# Substitutions in a minibinder against a Candida Alba-like protein

The target is a DNA/RNA-binding protein with an Alba-like domain from Candida; the sequence used may be just one domain.

Target sequence: MSKSTLDTEYLNQVKGVELELTRKVLKDDSQSELVKTFKITKNDSMKNKIEAILKYINDDKIILMSGLSNSVSKLISICEIVKSKQEGQTLYQYNSLLHIDSTVNPNHKPKQQSETTTNDKHDEEKAVLEEINGSKVFTLPVMYIILTKNPIIHQIELSNWTKQS

The starting binder, a helical protein of 81 residues: SRKEFFERIIKIAIKIFGAPAGGEDSKDEAYKEYGEKYLKDNEEAKEDFVDNFRDNLKELLPDDYADELKKLARRLLGLSN

This is the structural model for those sequences.
Amino acid sequence: MSKSTLDTEYLNQVKGVELELTRKVLKDDSQSELVKTFKITKNDSMKNKIEAILKYINDDKIILMSGLSNSVSKLISICEIVKSKQEGQTLYQYNSLLHIDSTVNPNHKPKQQSETTTNDKHDEEKAVLEEINGSKVFTLPVMYIILTKNPIIHQIELSNWTKQS
Amino acid sequence: SRKEFFERIIKIAIKIFGAPAGGEDSKDEAYKEYGEKYLKDNEEAKEDFVDNFRDNLKELLPDDYADELKKLARRLLGLSN
Repeated sequence: MSKSTLDTEYLNQVKGVELELTRKVLKDDSQSELVKTFKITKNDSMKNKIEAILKYINDDKIILMSGLSNSVSKLISICEIVKSKQEGQTLYQYNSLLHIDSTVNPNHKPKQQSETTTNDKHDEEKAVLEEINGSKVFTLPVMYIILTKNPIIHQIELSNWTKQS
Repeated sequence: SRKEFFERIIKIAIKIFGAPAGGEDSKDEAYKEYGEKYLKDNEEAKEDFVDNFRDNLKELLPDDYADELKKLARRLLGLSN
């Protein structure tokens, strides 16, 4: 079941990113609610998500947002609209771009039907997966955005993230 | 107020899809890595990204406004009209 495997792999990756960020933010367990995680899906209401994120930003939370593949457009749109609504306040943004390899084409369109060949080191890993699965493997982007007005973010090591001006 | 929101979304579209779209060097684009890796030389991905952008905005804007933003996004990505 490739869809169930993709969902599980995505949830595990999100949880790993969330745990790593939470550990860096918290010096002990007393502040476990400081990080609020939003997994943005294609079907999420734009208005409801924007309102929820604004509430937590105004409560000085650190927002971790994620978007898989087709949800990246919605993730970025939500982030930019939130920033637009917070003009006059300093919002800090950090981005991270990861990926997941899948045998399910998330666009539901037949994109290619030919046998695939690979050219890169990532392609070596992809080729092994195609041999094991017996089908084409798609590299799916997973974008992560940290958004917050809380100045504690400056005290956290985020070298794996790209700061957005 | 509705026109003010539309103008904000125009600025956002320019930031997301901005000229030069899909990998102009030397720019601190907000989402440059995503664009370079997944959009730059892939017209189908660009089309899907624009369609998703329009669909996301139809919840917030009248259809006419969302369609105009799609036209702008297509132009910024260098897609045919």

The site spans the target helix carrying S73, K74, I76, E80 and I81, a second helix bearing M46, and strands presenting L97, P141 and M143. All structures and binding effects here are computed, and none is measured.

Each candidate carries substitutions in the binder and is compared with the reference, the best design so far.

## R8→H/D48→Q/N56→F

R8 grazes target S84 and K85, D48 grazes target K109, and N56 packs against target M46 and K74. Is this candidate expected to keep, gain or lose binding?

Result: It is likely to lose binding heavily. No reliable pose emerges. Phenylalanine may suit the charged K74 poorly, but the effects cannot be separated.

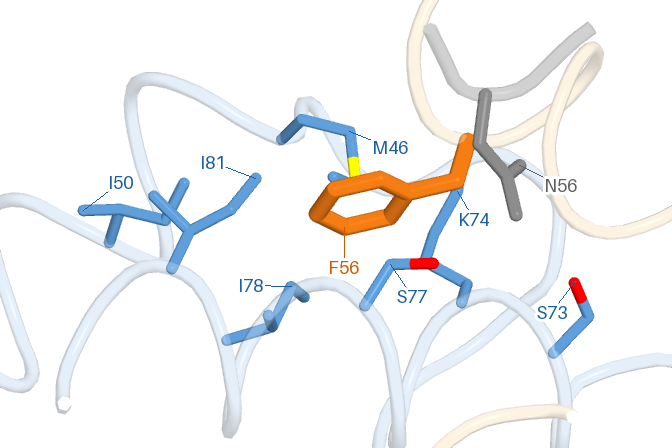
N56→F overlaid on the reference pose near target M46 and K74, with the old side chain gray, the new one orange and target residues blue. These views use one predicted model apiece and draw its polar contacts as dashes; only those that persist from model to model count as bonds in the text.

## E33→V/Y38→H

Both residues lie in helix 2 against target L97, and Y38 also meets target P141. Does this pair improve the predicted fit?

Result: No, predicted binding worsens sharply, and the binder has no dependable placement. A smaller, more polar histidine may cover this nonpolar patch poorly, while valine is less comfortable in a helix.

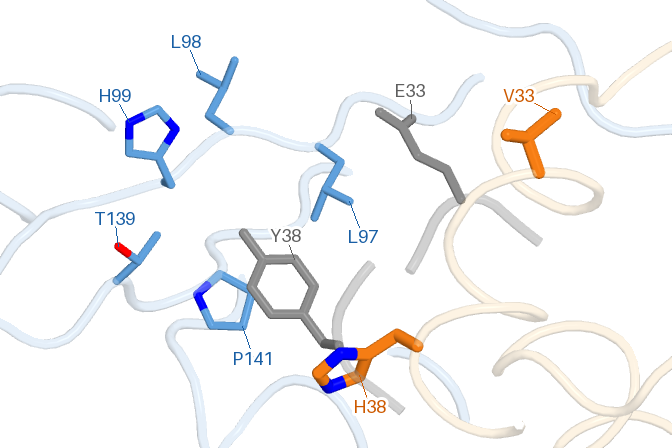
E33→V/Y38→H overlaid on the reference pose near target L97, T139 and P141.

## I12→Y/E44→K/N52→D

I12, in helix 1, rests on target E80 and I81. E44 brushes target K109 and K111, and N52 brushes target K42, N70 and S73. True or false: these substitutions cost predicted binding.

Result: True; the predicted loss is large, with no trustworthy pose. Tyrosine may crowd the helix contact, or K44 may repel the target's lysines.

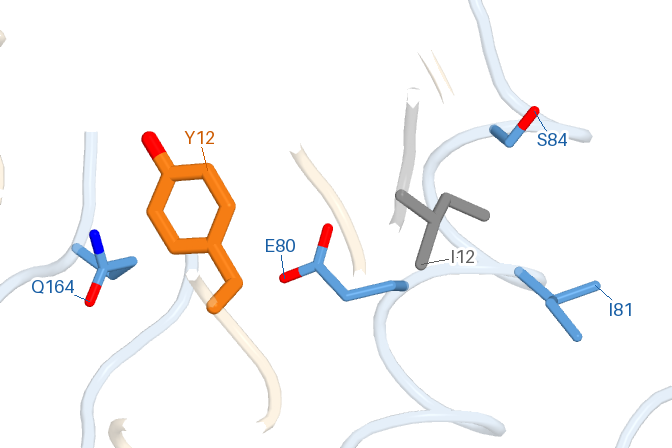
I12→Y overlaid on the reference pose near target E80, I81 and S84.

## D28→N/E29→P/D41→G

D28, in a loop, and E29, at the start of helix 2, lightly touch target Q164. Loop residue D41 has no steady partner. Should we expect binding to hold, rise or fall?

Result: It is likely to rise, and this candidate becomes the reference. None of the new residues makes a lasting target contact here, so contacts do not explain the gain. Proline at a helix start and glycine in a loop may favor the bound shape.

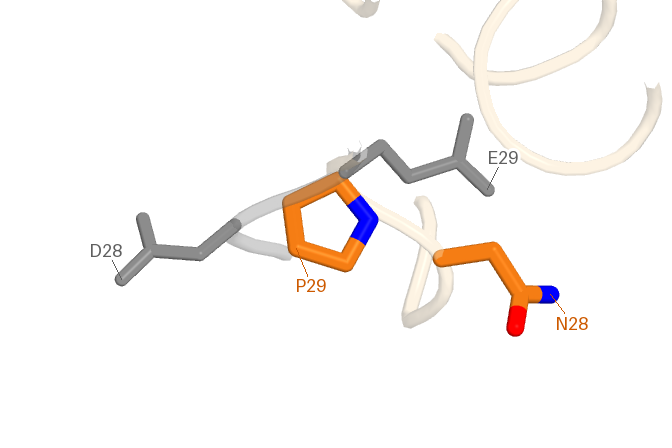
D28→N/E29→P with the old binder overlaid on the new pose and no target residue close enough to draw.

## N56→D

N56, in helix 3, lies against target M46 and K74. Does aspartate improve modelled complementarity?

Result: Yes, predicted binding improves, and D56 is carried forward. It keeps the packing, forms salt bridges with target K42 and K74, and hydrogen-bonds to the K74 backbone. Binder R8 also settles against target S84. The likely benefit is a negative charge beside lysines with almost no change in size.

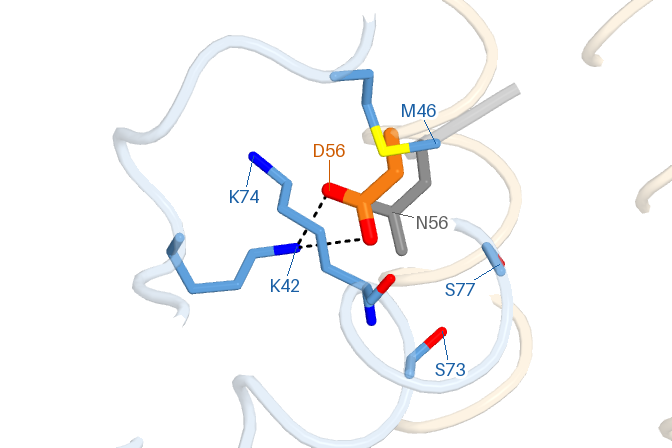
N56→D beside target K42, M46 and K74.

## R8→K/P20→L

R8 now packs against and hydrogen-bonds to target S84, while P20, in helix 1, has no consistent target contact. True or false: this pair is expected to weaken binding.

Result: False; predicted binding improves, and both substitutions join the reference. K8 only skims S84 and L20 finds no partner, although binder K15 gains packing on target E80. Removing a proline may steady helix 1, but neither substitution is tested alone.

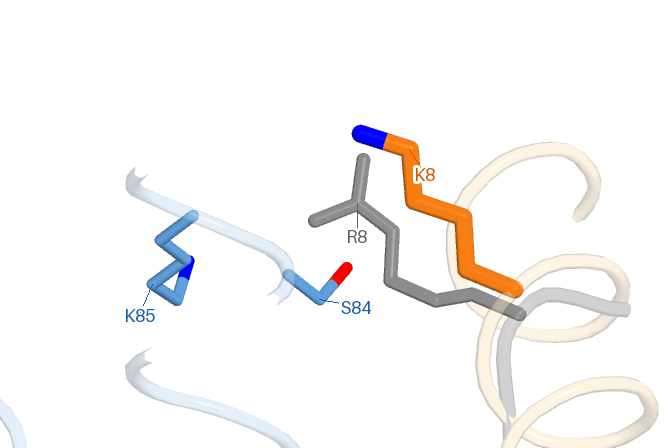
R8→K beside target S84 and K85.

## F49→T

F49, in helix 3, packs on target S73 and shares a backbone hydrogen bond with it. What is threonine expected to do to binding?

Result: Binding is likely to hold, and the reference stays. T49 hardly reaches S73. Hydrogen bonds from binder N52 and F53 to target N70 and S73 disappear, while binder Y31 gains one to target Q93. The ring appears dispensable.

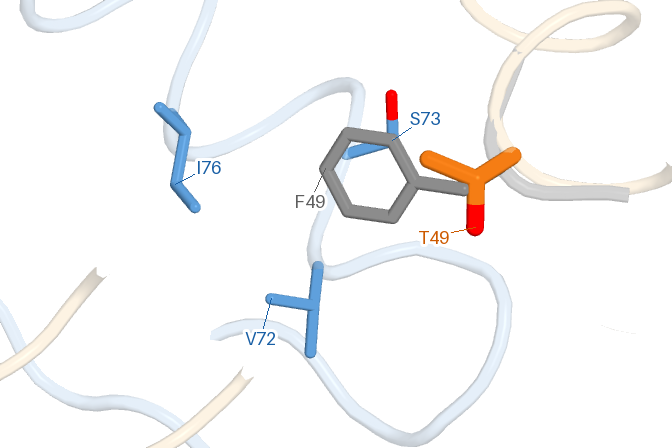
F49→T beside target V72, S73 and I76.

## D64→E

D64, in helix 4, makes no regular contact with the target. Does glutamate improve the predicted interface?

Result: No, predicted binding is about the same, and D64 stays. E64 also finds no partner, as one might expect when a similar acid is placed away from the interface.

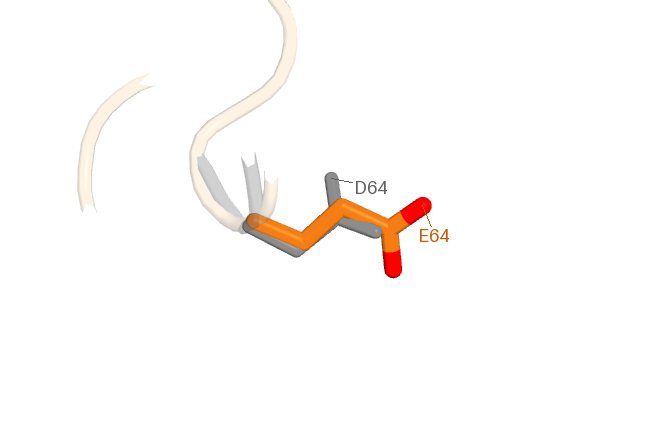
D64→E, with no target residue near enough to show.

## I12→L/N28→Q/Y34→I

I12 packs on target E80 and I81, and N28 now hydrogen-bonds to target Q164. Y34, in helix 2, covers target V72, L97, P141 and M143. True or false: this set sacrifices predicted binding.

Result: True; the predicted drop is steep, with no credible pose. Isoleucine probably cannot span the nonpolar patch as a ring does, though the other substitutions may contribute.

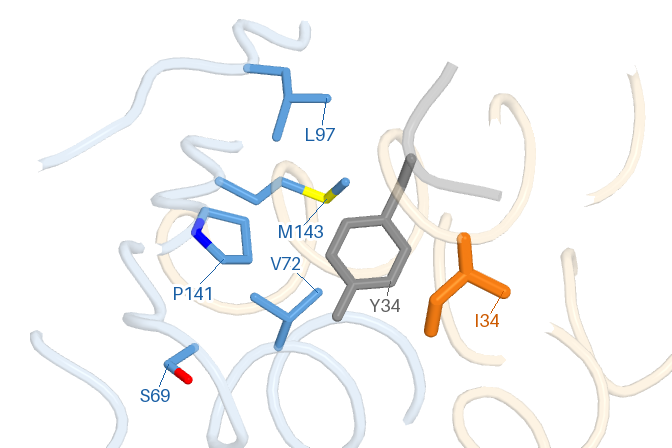
Y34→I overlaid on the reference pose near target V72, L97, P141 and M143.

## Y31→L/D56→F

Y31, in helix 2, packs on target I76, E80 and M143 and hydrogen-bonds to E80. D56 pairs with target K74 and touches target M46. Is binding expected to be kept, gained or lost?

Result: Much of it is likely to be lost. L31 reaches only I76. F56 packs on target K42, M46, S73 and K74 but cannot form a salt bridge. Binder K15 and F53 also lose contacts. Broader packing at 56 apparently fails to offset the combined losses.

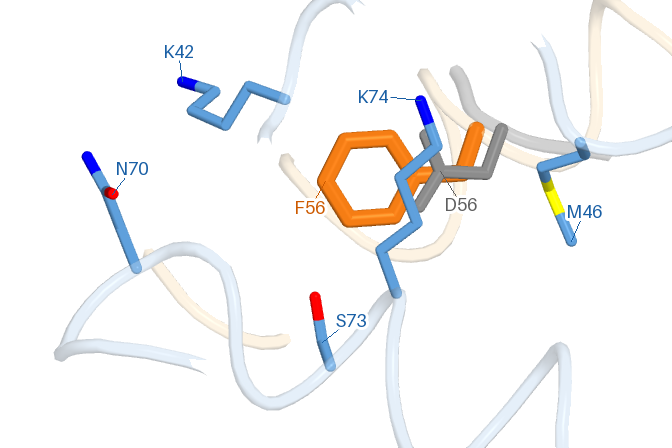
D56→F beside target K42, M46, S73 and K74.

## K8→L/K27→F/E33→D

K8 skims target S84, loop residue K27 skims target Q164 and S165, and E33 packs on target L97. Do these substitutions improve the modelled fit?

Result: No, predicted binding is far worse, and the pose is uncertain. Nonpolar side chains may suit these polar edges poorly, or the shorter D33 may fall short of L97.

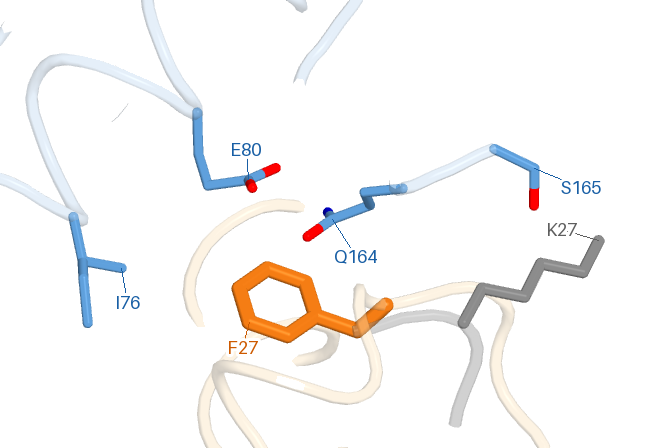
K27→F overlaid on the reference pose near target Q164 and S165.

## N28→D/G41→N

N28 packs against and hydrogen-bonds to target Q164, while G41 has no stable target contact. True or false: this pair reduces predicted binding.

Result: False; predicted binding is retained, and the reference stands. D28 keeps both interactions with Q164, and N41 makes none. Binder Y31 gains a hydrogen bond to target Q93 as binder N52 loses its bond to target N70. Either short polar residue seems to serve at 28.

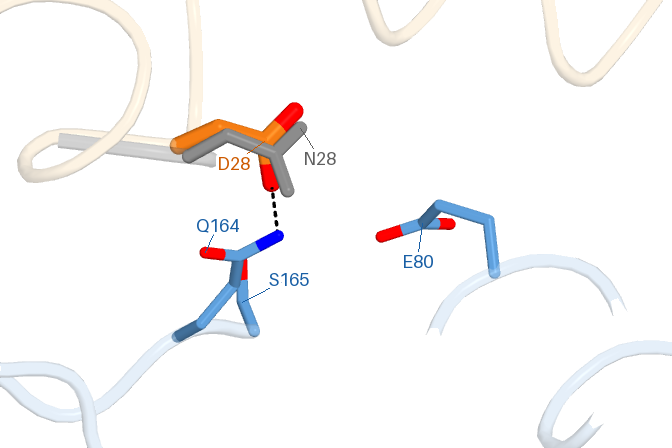
N28→D beside target E80, Q164 and S165.

## N28→K/N42→T/F49→K

N28 engages target Q164, loop residue N42 has no steady partner, and F49 rests on target S73. Which way is binding expected to move, if at all?

Result: It is likely to fall sharply, and no convincing pose remains. Threonine is tolerated at 49, so losing the ring is an unlikely explanation by itself. Added positive charge near a lysine-rich site may be responsible.

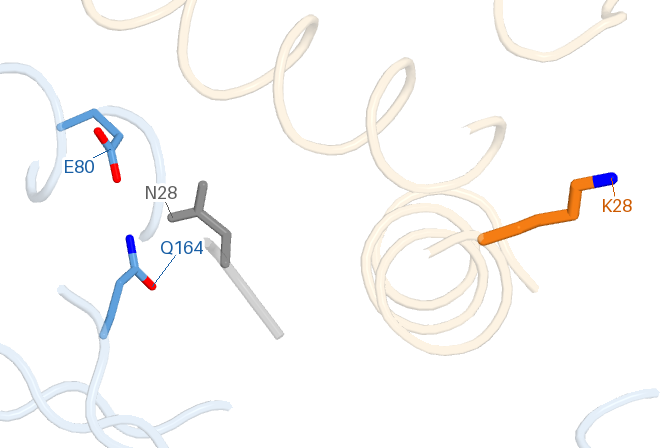
N28→K overlaid on the reference pose near target E80 and Q164.

## K27→R

K27 just reaches target Q164 and S165. Does arginine improve predicted complementarity?

Result: No, predicted binding is essentially unchanged, and K27 stays. R27 brushes the same residues, suggesting that either long, basic side chain suits this edge.

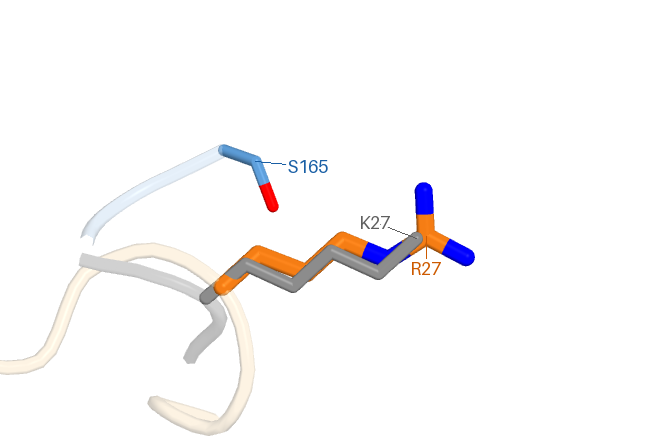
K27→R beside target S165.

## K8→R/Y31→V/F49→L

K8 grazes target S84, Y31 engages target I76, E80 and M143, and F49 meets target S73. True or false: this set is expected to cost binding.

Result: True; the predicted cost is large. R8 regains its hydrogen bond to S84 and L49 still packs on S73, but V31 touches only I76. Binder Y34 loses target L97 and binder F53 loses its bond to S73, although binder N28 gains one to target N95. Losing Y31 is the likeliest cause, since earlier references carry R8 and position 49 tolerates threonine.

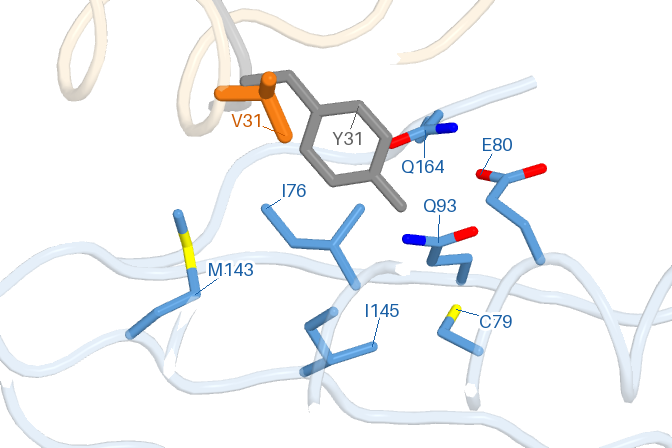
Y31→V beside target I76, E80, Q93 and M143.

## K15→M/N52→D

K15, in helix 1, forms a salt bridge with target E80 but sits near the like-charged target K83. N52 hydrogen-bonds to the backbone of target N70. Is binding expected to hold, rise or fall?

Result: It is likely to hold, and neither substitution is adopted. M15 keeps packing on E80 but loses both the attraction and the repulsion. D52 trades its hydrogen bond for a salt bridge with target K42, and binder Y31 gains a bond to target Q93. These exchanges may roughly cancel.

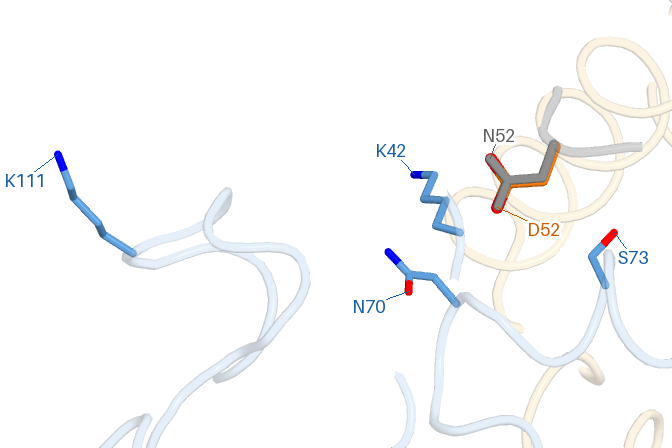
N52→D beside target K42, N70 and S73.

## K27→F/A30→E/N42→Y

K27 brushes target Q164 and S165, A30 in helix 2 packs on target N95, and N42 makes no lasting contact. Does this set improve the predicted interface?

Result: No, predicted binding worsens greatly, without a reliable pose. Glutamate may not fit where alanine does. F27 is also suspect, having appeared in another poorly performing candidate, though never alone.

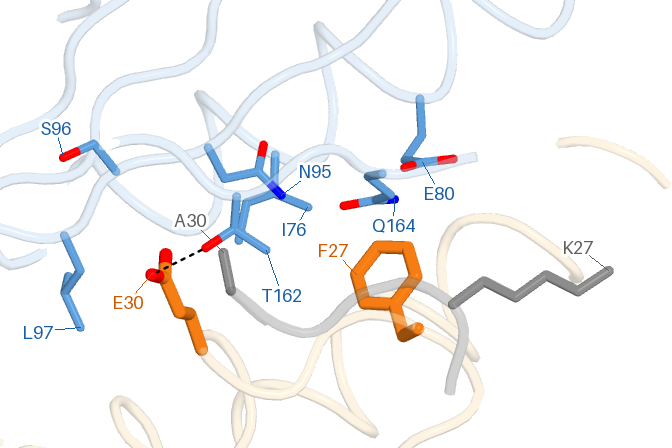
K27→F/A30→E overlaid on the reference pose near target N95, L97 and Q164.

## D56→E

D56 packs on target M46 and K74 and forms a salt bridge with K74. True or false: a longer acid gives up predicted binding.

Result: False; predicted binding is retained, and D56 stays. E56 keeps the packing and replaces the salt bridge with hydrogen bonds to target S73, S77 and the K74 backbone. These appear to compensate, so that particular bridge seems replaceable.

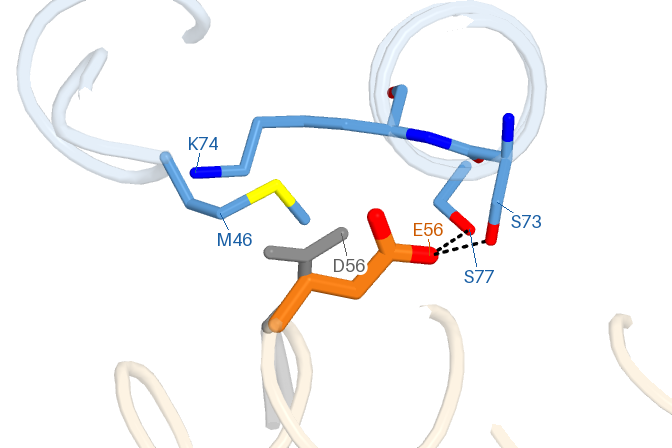
D56→E beside target M46, S73, K74 and S77.

## The final design

The best design carries R8→K/P20→L/D28→N/E29→P/D41→G/N56→D. It is predicted to bind far better than the start, with a confidently modelled interface.

Final sequence: SRKEFFEKIIKIAIKIFGALAGGEDSKNPAYKEYGEKYLKGNEEAKEDFVDNFRDDLKELLPDDYADELKKLARRLLGLSN

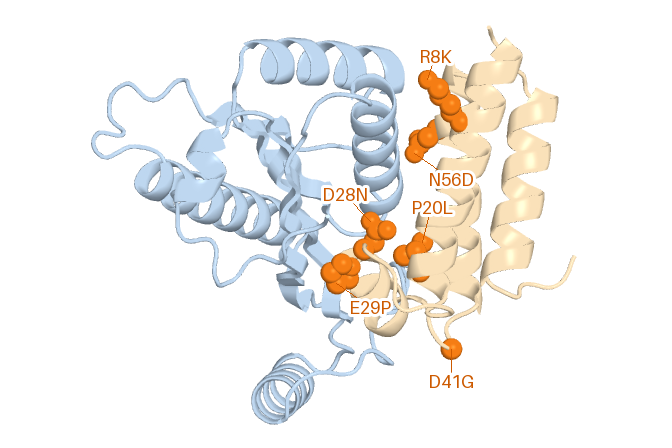
The final complex, with the target pale blue, the binder pale orange and side chains that differ from the start as orange spheres.

## What this target wants from a binder

The predictions favor tyrosines along binder helix 2. Y31 spans target I76 and M143 while hydrogen-bonding to E80, and Y34 and Y38 cover the nonpolar patch around target L97 and P141. Beside them, the small A30 meets target N95 and E33 rests on target L97. In helix 1, I9, I12 and I16 supply nonpolar packing along target I76, E80 and I81.

In helix 3, the predictions favor an acid at 56, facing target K74, with E59 and L60 against target M46. Aspartate at 56 is the only gain traced to a single substitution, and glutamate does about as well. Short polar residues suit 28, and either lysine or arginine suits 27. K8 with L20, and P29 with N28 and G41, are favored as groups, possibly through the binder's own shape. Positions 15, 41, 49, 52 and 64 allow some variation.

The predictions argue against shrinking the tyrosines, replacing I12, enlarging A30, putting phenylalanine at 27 or 56, and adding lysines near the target's own. Each warning comes from candidates with several substitutions, so the blame on any one position remains an inference.